# Substitutions in a nanobody against an Id-2-like protein

The target was a DNA-binding protein inhibitor Id-2-like protein, possibly a single domain of it. The modelled site spanned helices and nearby loops, mixing hydrophobic and charged side chains.

Target sequence: MSHPDIDQLEVLLLFGNDSLRQGIKIHHDARPGLITAARKLHQAGLITAEDGGYLTDLGFEAAEHLSHIQGIIAAPN

Starting nanobody: QVQLQESGGGLVQAGGSLRLSCAASGSLSGNYRLTWYRQAPGKQREWVATMDSYGGTEYASSVEGRFTLSRDNAKNTVYLQMNSLKPEDTAVYYCNLFVGLRLYWGQGTQVTVSS

In silico complex, binder last:
Amino acid sequence: MSHPDIDQLEVLLLFGNDSLRQGIKIHHDARPGLITAARKLHQAGLITAEDGGYLTDLGFEAAEHLSHIQGIIAAPN
Amino acid sequence: QVQLQESGGGLVQAGGSLRLSCAASGSLSGNYRLTWYRQAPGKQREWVATMDSYGGTEYASSVEGRFTLSRDNAKNTVYLQMNSLKPEDTAVYYCNLFVGLRLYWGQGTQVTVSS
């Protein structure tokens, strides 16, 4: 099944992992779920362009919160 | 923490084939997505193909019909069979695992396709 909320988290994490700050481009040939997710993240003010770019200040805050949640709910083994 | 190790890259003539492997250090259980990305020098990282924990697959249009994902659950390994290779497939191929709201990256394996 498609999981649009999970796709948005995946994209947000991809931007959060961009340690060289080179930016990320979601090309028109990307996985369809990622294209939709990037558009939604841009509409929410989390990334600088509809097809990628960089995290905004709000985007960085969201990625930081996600990292803290990961620490709290570490996956069961 | 999961560690990923890519292998199977190399130099091959156009029209040839290679099989890349991405081996995970731990069990690939639960909901996960394993994605191959590639990056040519001076270019941004590009999506190639994704397999989910249910065996679903998706491919970039540039590789569909030529590249095939498969997996060996006993070895916690996902394979990318690359057939009919073209010079434009030349890149470093990276394995990415999305599981438990975390992303893990391998170090990459070089694929070079000569004309």

Numbering is sequential along each chain, not by an antibody scheme. Nothing was measured: every structure was predicted, and every effect judged from that prediction. Each variant was built on, and compared with, the current lead.

## Gly100→Leu

The nanobody's CDR3 residue Gly100 had no steady target contact. Leucine there was predicted to be helpful, and this variant became the current lead. Leu100 made no steady contact either, so it may have acted by restricting the loop's flexibility.

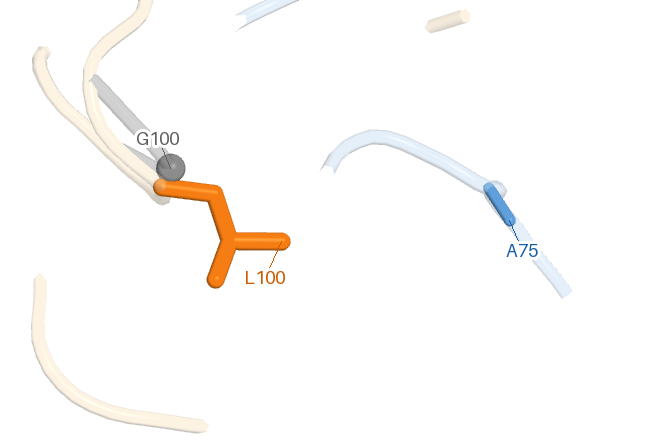
Gly100→Leu near target Ala75, with the old residue gray, the new orange and the target blue. Throughout, dashed lines are the polar contacts of just the one model drawn; only those that persist from model to model count as bonds in the text.

## Asp52→Asn, Leu101→Phe, Leu103→Met

Asp52 in CDR2 rested against target Met1. In CDR3, Leu101's backbone hydrogen-bonded to target Gln70, and Leu103 lay against target Leu13 and Leu14. The variant ranked far worse. No reliable binding mode emerged, leaving the responsible substitution unclear.

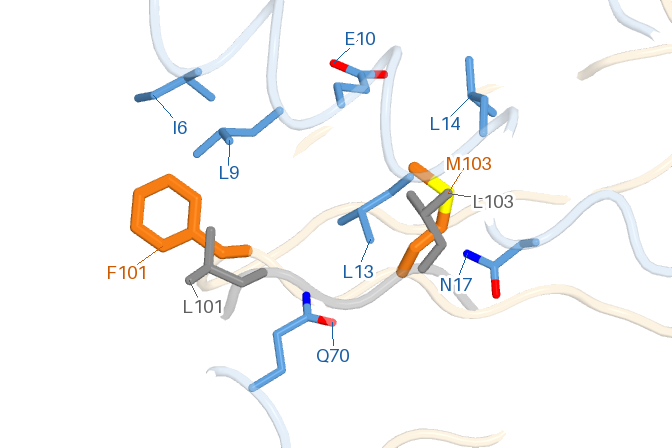
Leu103→Met and Leu101→Phe near target Leu13, Leu14 and Gln70.

## Arg33→Lys, Gly56→Thr, Leu103→Phe

Arg33 in CDR1 touched target Ile6 and formed salt bridges with target Asp7 and Glu10. Gly56 grazed target Met1, and Leu103 met the target's leucine pair. These substitutions were expected to reduce affinity sharply, and the nanobody could not be placed confidently. Lysine keeps the charge but lacks arginine's forked hydrogen-bonding group, one possible cause.

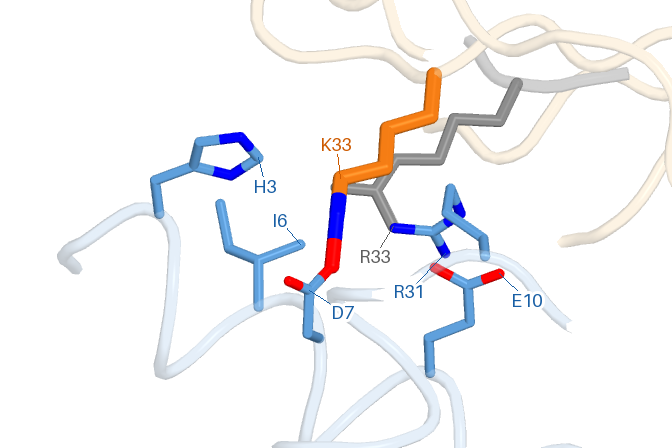
Arg33→Lys near target Ile6, Asp7 and Glu10.

## Ser29→Phe, Gly56→Thr, Val99→Tyr

Ser29 in CDR1 and Val99 in CDR3 had no steady target contact, while Gly56 brushed target Met1. The combination underperformed in silico. None of the new residues engaged the target steadily, so contacts offered little explanation.

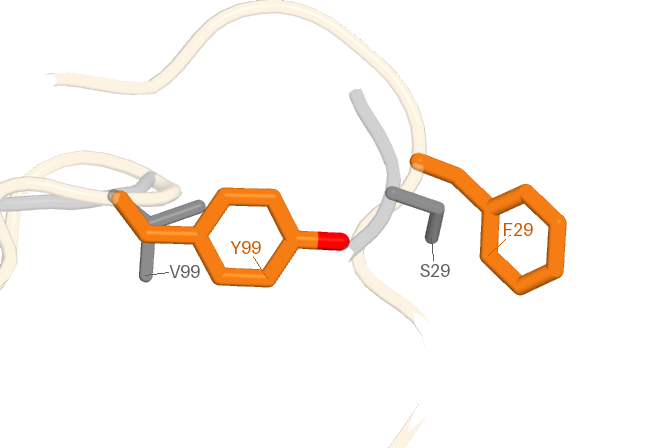
Val99→Tyr and Ser29→Phe, with no target residue close enough to draw.

## Ser29→Phe, Asp52→Glu, Phe98→Leu

Ser29 lacked a steady partner, Asp52 touched target Met1, and Phe98 in CDR3 lay across target Ile6, Glu10 and Leu13. This set was expected to enhance affinity and became the current lead.

Phe29 stayed out of contact, Glu52 grazed target His3, and Leu98 leaned on target Glu10. In the framework, Gln44 moved from packing against target Lys25 to target His27, Trp47 gained target Pro32, and Trp105 lost target Leu14. Binder Ser27 also gained a backbone hydrogen bond with target Asn77. The nanobody may have settled differently, though no single substitution could be credited.

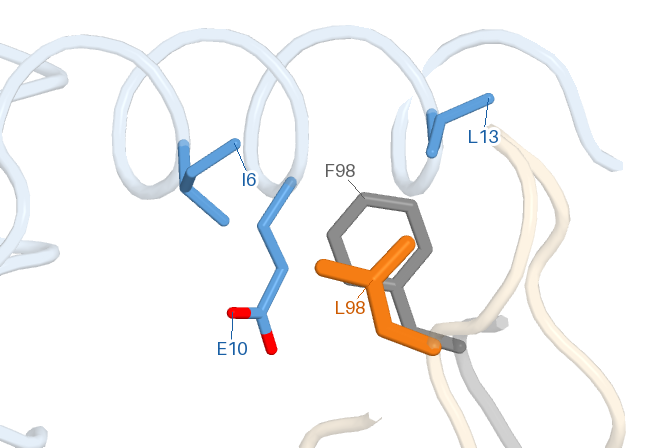
Phe98→Leu beside target Ile6, Glu10 and Leu13.

## Tyr54→Asp, Gly56→Thr, Val99→Trp

Tyr54 in CDR2 packed against and hydrogen-bonded to target His3. Gly56 had no steady contact, and Val99 now touched target Pro76. The variant ranked better and took over as the current lead.

Asp54 kept the hydrogen bond, Thr56 skimmed target His3, and Trp99 had no steady partner. Contacts with target Pro76 and Asn77 disappeared. A compact carboxylate may suit histidine, but the contacts did not clearly explain the gain.

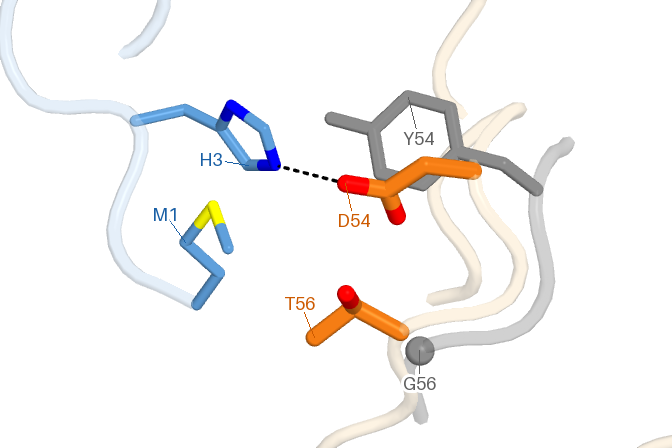
Tyr54→Asp and Gly56→Thr near target Met1 and His3.

## Glu52→Asp, Thr56→Arg, Leu98→Trp

In the current lead, Glu52 rested on target His3, Thr56 brushed it, and Leu98 contacted target Glu10 and Leu13. These changes were predicted to be very harmful, leaving no dependable placement. Tryptophan may have crowded the helix, or Arg56 may have disturbed CDR2.

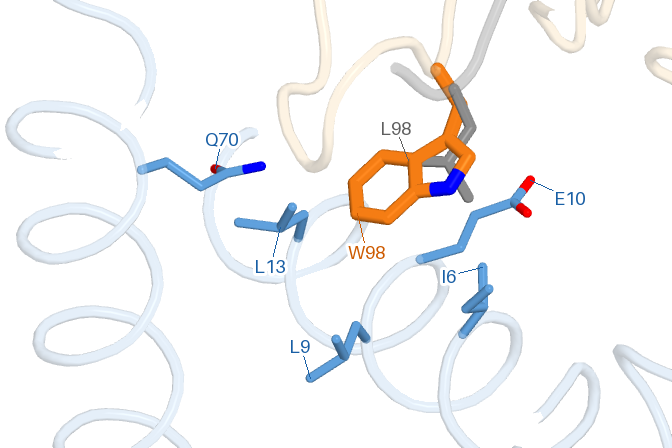
Leu98→Trp near target Ile6, Glu10 and Leu13.

## Glu52→Tyr, Glu58→Asp, Leu98→Phe

Glu52 touched target His3, Glu58 in CDR2 formed a salt bridge with target Arg31, and Leu98 met target Glu10 and Leu13. The variant ranked worse.

Tyr52 reached target Met1 and Ser2 and hydrogen-bonded to target Arg31, while Phe98 regained target Ile6. However, the shorter Asp58 lost the salt bridge, Asp54 traded target His3 for the Met1 backbone, and Leu101 lost target Leu9 and Leu66. These losses plausibly outweighed the new contacts.

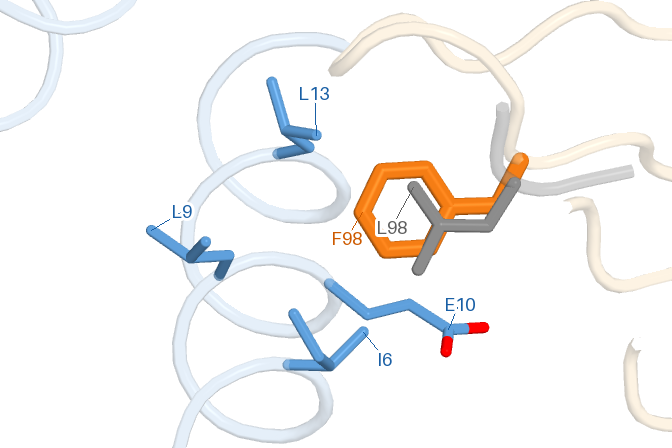
Leu98→Phe beside target Ile6, Leu9, Glu10 and Leu13.

## Arg33→Gln, Asp54→His, Leu103→Gly

Arg33 paired with target Asp7 and Glu10, Asp54 bonded to target His3, and Leu103 covered target Leu13 and Leu14. Replacing them was expected to hurt badly, and no trustworthy complex formed. Glutamine cannot make salt bridges and glycine offers no side chain for packing, so either could have contributed.

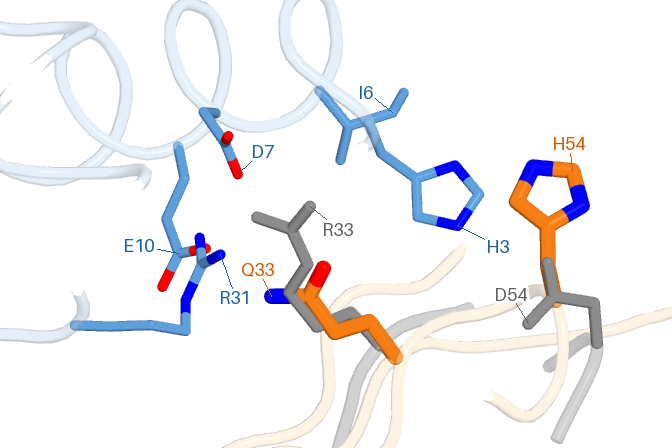
Arg33→Gln and Asp54→His, overlaid on the current lead's pose, near target His3, Asp7 and Glu10.

## Glu52→Thr, Asp54→Leu, Leu103→Tyr

Glu52 and Asp54 both engaged target His3, and Leu103 sat on the target's leucine pair. This variant underperformed severely in silico, with its position uncertain. Leucine's side chain cannot hydrogen-bond to histidine, and tyrosine may have fitted the hydrophobic patch poorly.

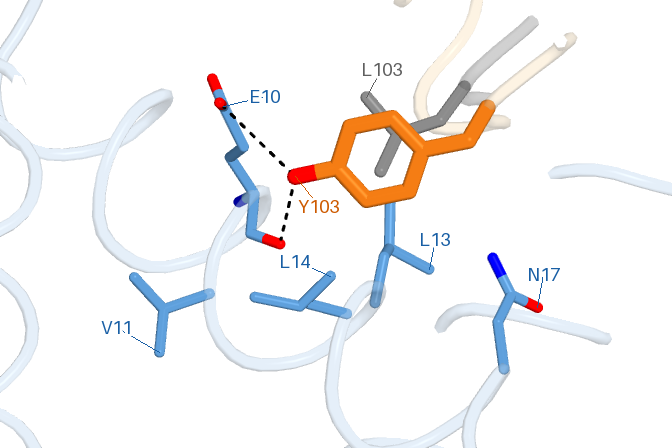
Leu103→Tyr near target Leu13, Leu14 and Asn17.

## Thr50→Val, Leu101→Phe, Arg102→Lys

Thr50 in CDR2 touched target Arg31. Leu101 nestled among target Leu9, Leu66, Ile69 and Ile73, and its CDR3 neighbor Arg102 hydrogen-bonded to the target's Gln70 backbone. The substitutions were predicted to be harmless but no improvement, so the current lead stayed.

Val50 still touched target Arg31. Phe101 kept its backbone bond to target Gln70 and its packing, except with Leu66. Lys102 contacted target Gln70 without a hydrogen bond, and Glu58 lost its salt bridge. Those polar interactions therefore seemed dispensable in this combination.

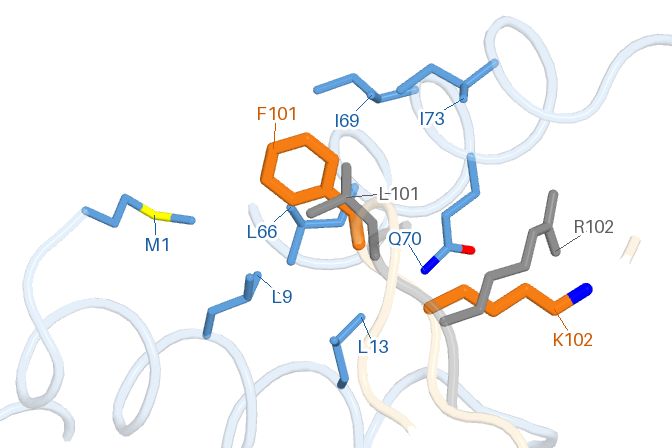
Leu101→Phe and Arg102→Lys near target Leu9, Ile69, Gln70 and Ile73.

## Thr56→Ile, Leu98→Gln, Leu103→Asn

Thr56 grazed target His3, while Leu98 and Leu103 shared target Leu13. The variant ranked much worse and had no convincing binding mode. Polar amides were probably poor partners for the helix's hydrophobic face.

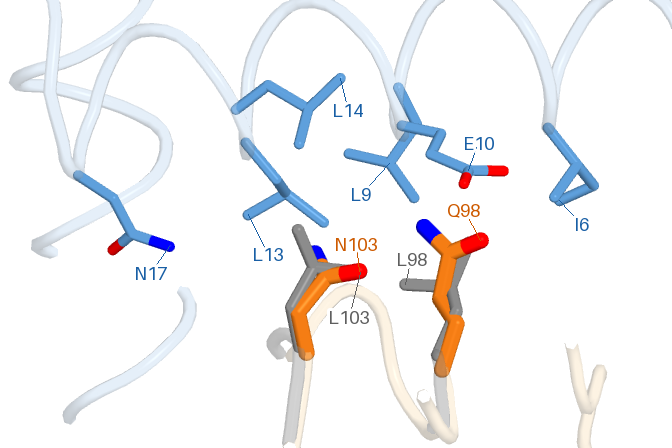
Leu98→Gln and Leu103→Asn, overlaid on the current lead's pose, near target Glu10, Leu13 and Leu14.

## Glu52→Ser

Glu52 lay against target His3. Serine there was expected to reduce affinity. Ser52 made no steady contact, and Asp54 lost its hydrogen bond to target His3. This isolated substitution suggested that glutamate helped hold the histidine where Asp54 could reach it.

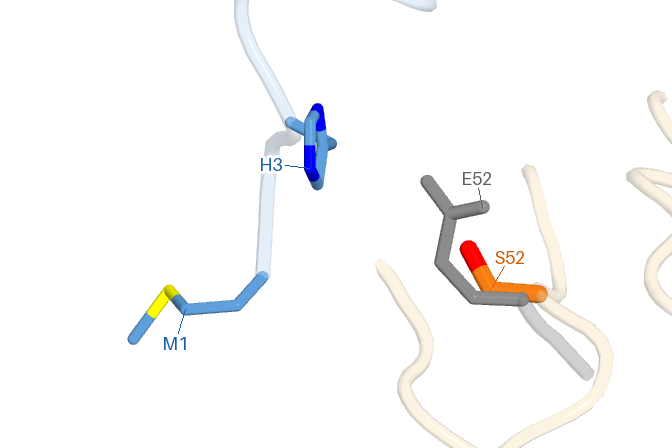
Glu52→Ser near target Met1 and His3.

## Glu52→Asp, Asp54→Leu, Leu98→Arg

Glu52 and Asp54 contacted target His3, and Leu98 touched target Glu10 and Leu13. The changes were predicted to be strongly harmful, and placement became unreliable. Disrupting the histidine contacts, or putting a charge beside binder Arg33 and target Leu13, could have been responsible.

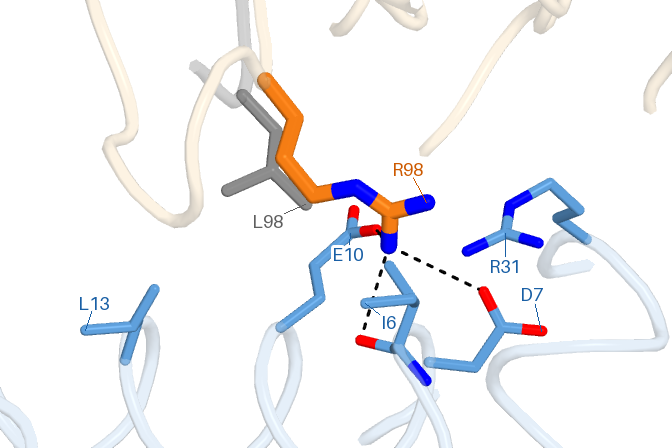
Leu98→Arg near target Asp7, Glu10, Leu13 and Arg31.

## Thr56→Tyr, Leu98→Gly, Arg102→Leu

Thr56 brushed target His3, Leu98 rested on target Glu10 and Leu13, and Arg102 bonded to target Gln70. This set was expected to hurt considerably and gave no credible complex. Glycine may have left a gap against the helix, although the other substitutions could also have mattered.

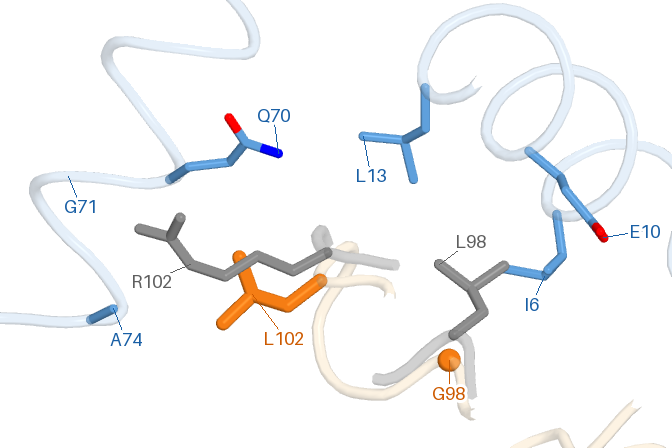
Arg102→Leu and Leu98→Gly, overlaid on the current lead's pose, near target Glu10, Leu13 and Gln70.

## Arg33→Tyr, Glu52→Asp, Thr56→Gly

Arg33 bridged target Asp7 and Glu10, while Glu52 and Thr56 bordered target His3. The variant ranked far worse, without a well-defined placement. Earlier leads had carried Asp52 and Gly56, making the loss of arginine the likeliest cause.

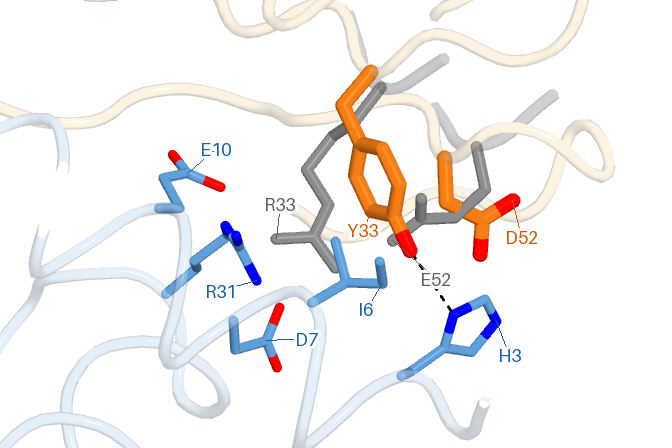
Arg33→Tyr and Glu52→Asp near target His3, Asp7 and Glu10.

## What the predictions favor

The best design combined Ser29→Phe, Asp52→Glu, Tyr54→Asp, Gly56→Thr, Phe98→Leu, Val99→Trp and Gly100→Leu. It ranked far better than the start, with a moderately confident predicted interface.

Final nanobody: QVQLQESGGGLVQAGGSLRLSCAASGSLFGNYRLTWYRQAPGKQREWVATMESDGTTEYASSVEGRFTLSRDNAKNTVYLQMNSLKPEDTAVYYCNLLWLLRLYWGQGTQVTVSS

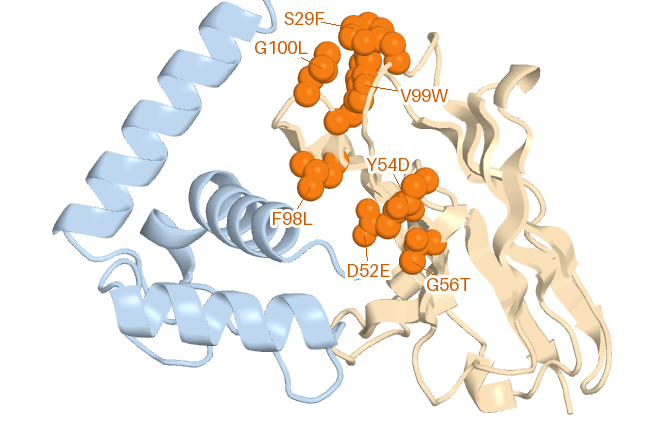
The final complex, with the target pale blue, the nanobody pale orange and substituted side chains as orange spheres.

The predictions favor arginine at binder position 33, facing target Asp7 and Glu10, and leucines at 98 and 103 against the helix bearing target Leu13 and Leu14. Every variant replacing Arg33 or Leu103 fared far worse, although each also carried other substitutions.

They also favor Glu52 and Asp54 beside target His3, and a hydrophobic residue, leucine or phenylalanine, at 101 against target Leu9, Ile69 and Ile73. Binder Trp47, Thr50 and Glu58 covered target Arg31, and conservative changes at 50 and 102 appeared tolerable. Leucine was preferred to glycine at 100 despite making no steady contact.

The changes to avoid, by these predictions, are removing Arg33, replacing Leu103, shortening Glu52 to serine, and placing glycine, polar, charged or very bulky residues at 98.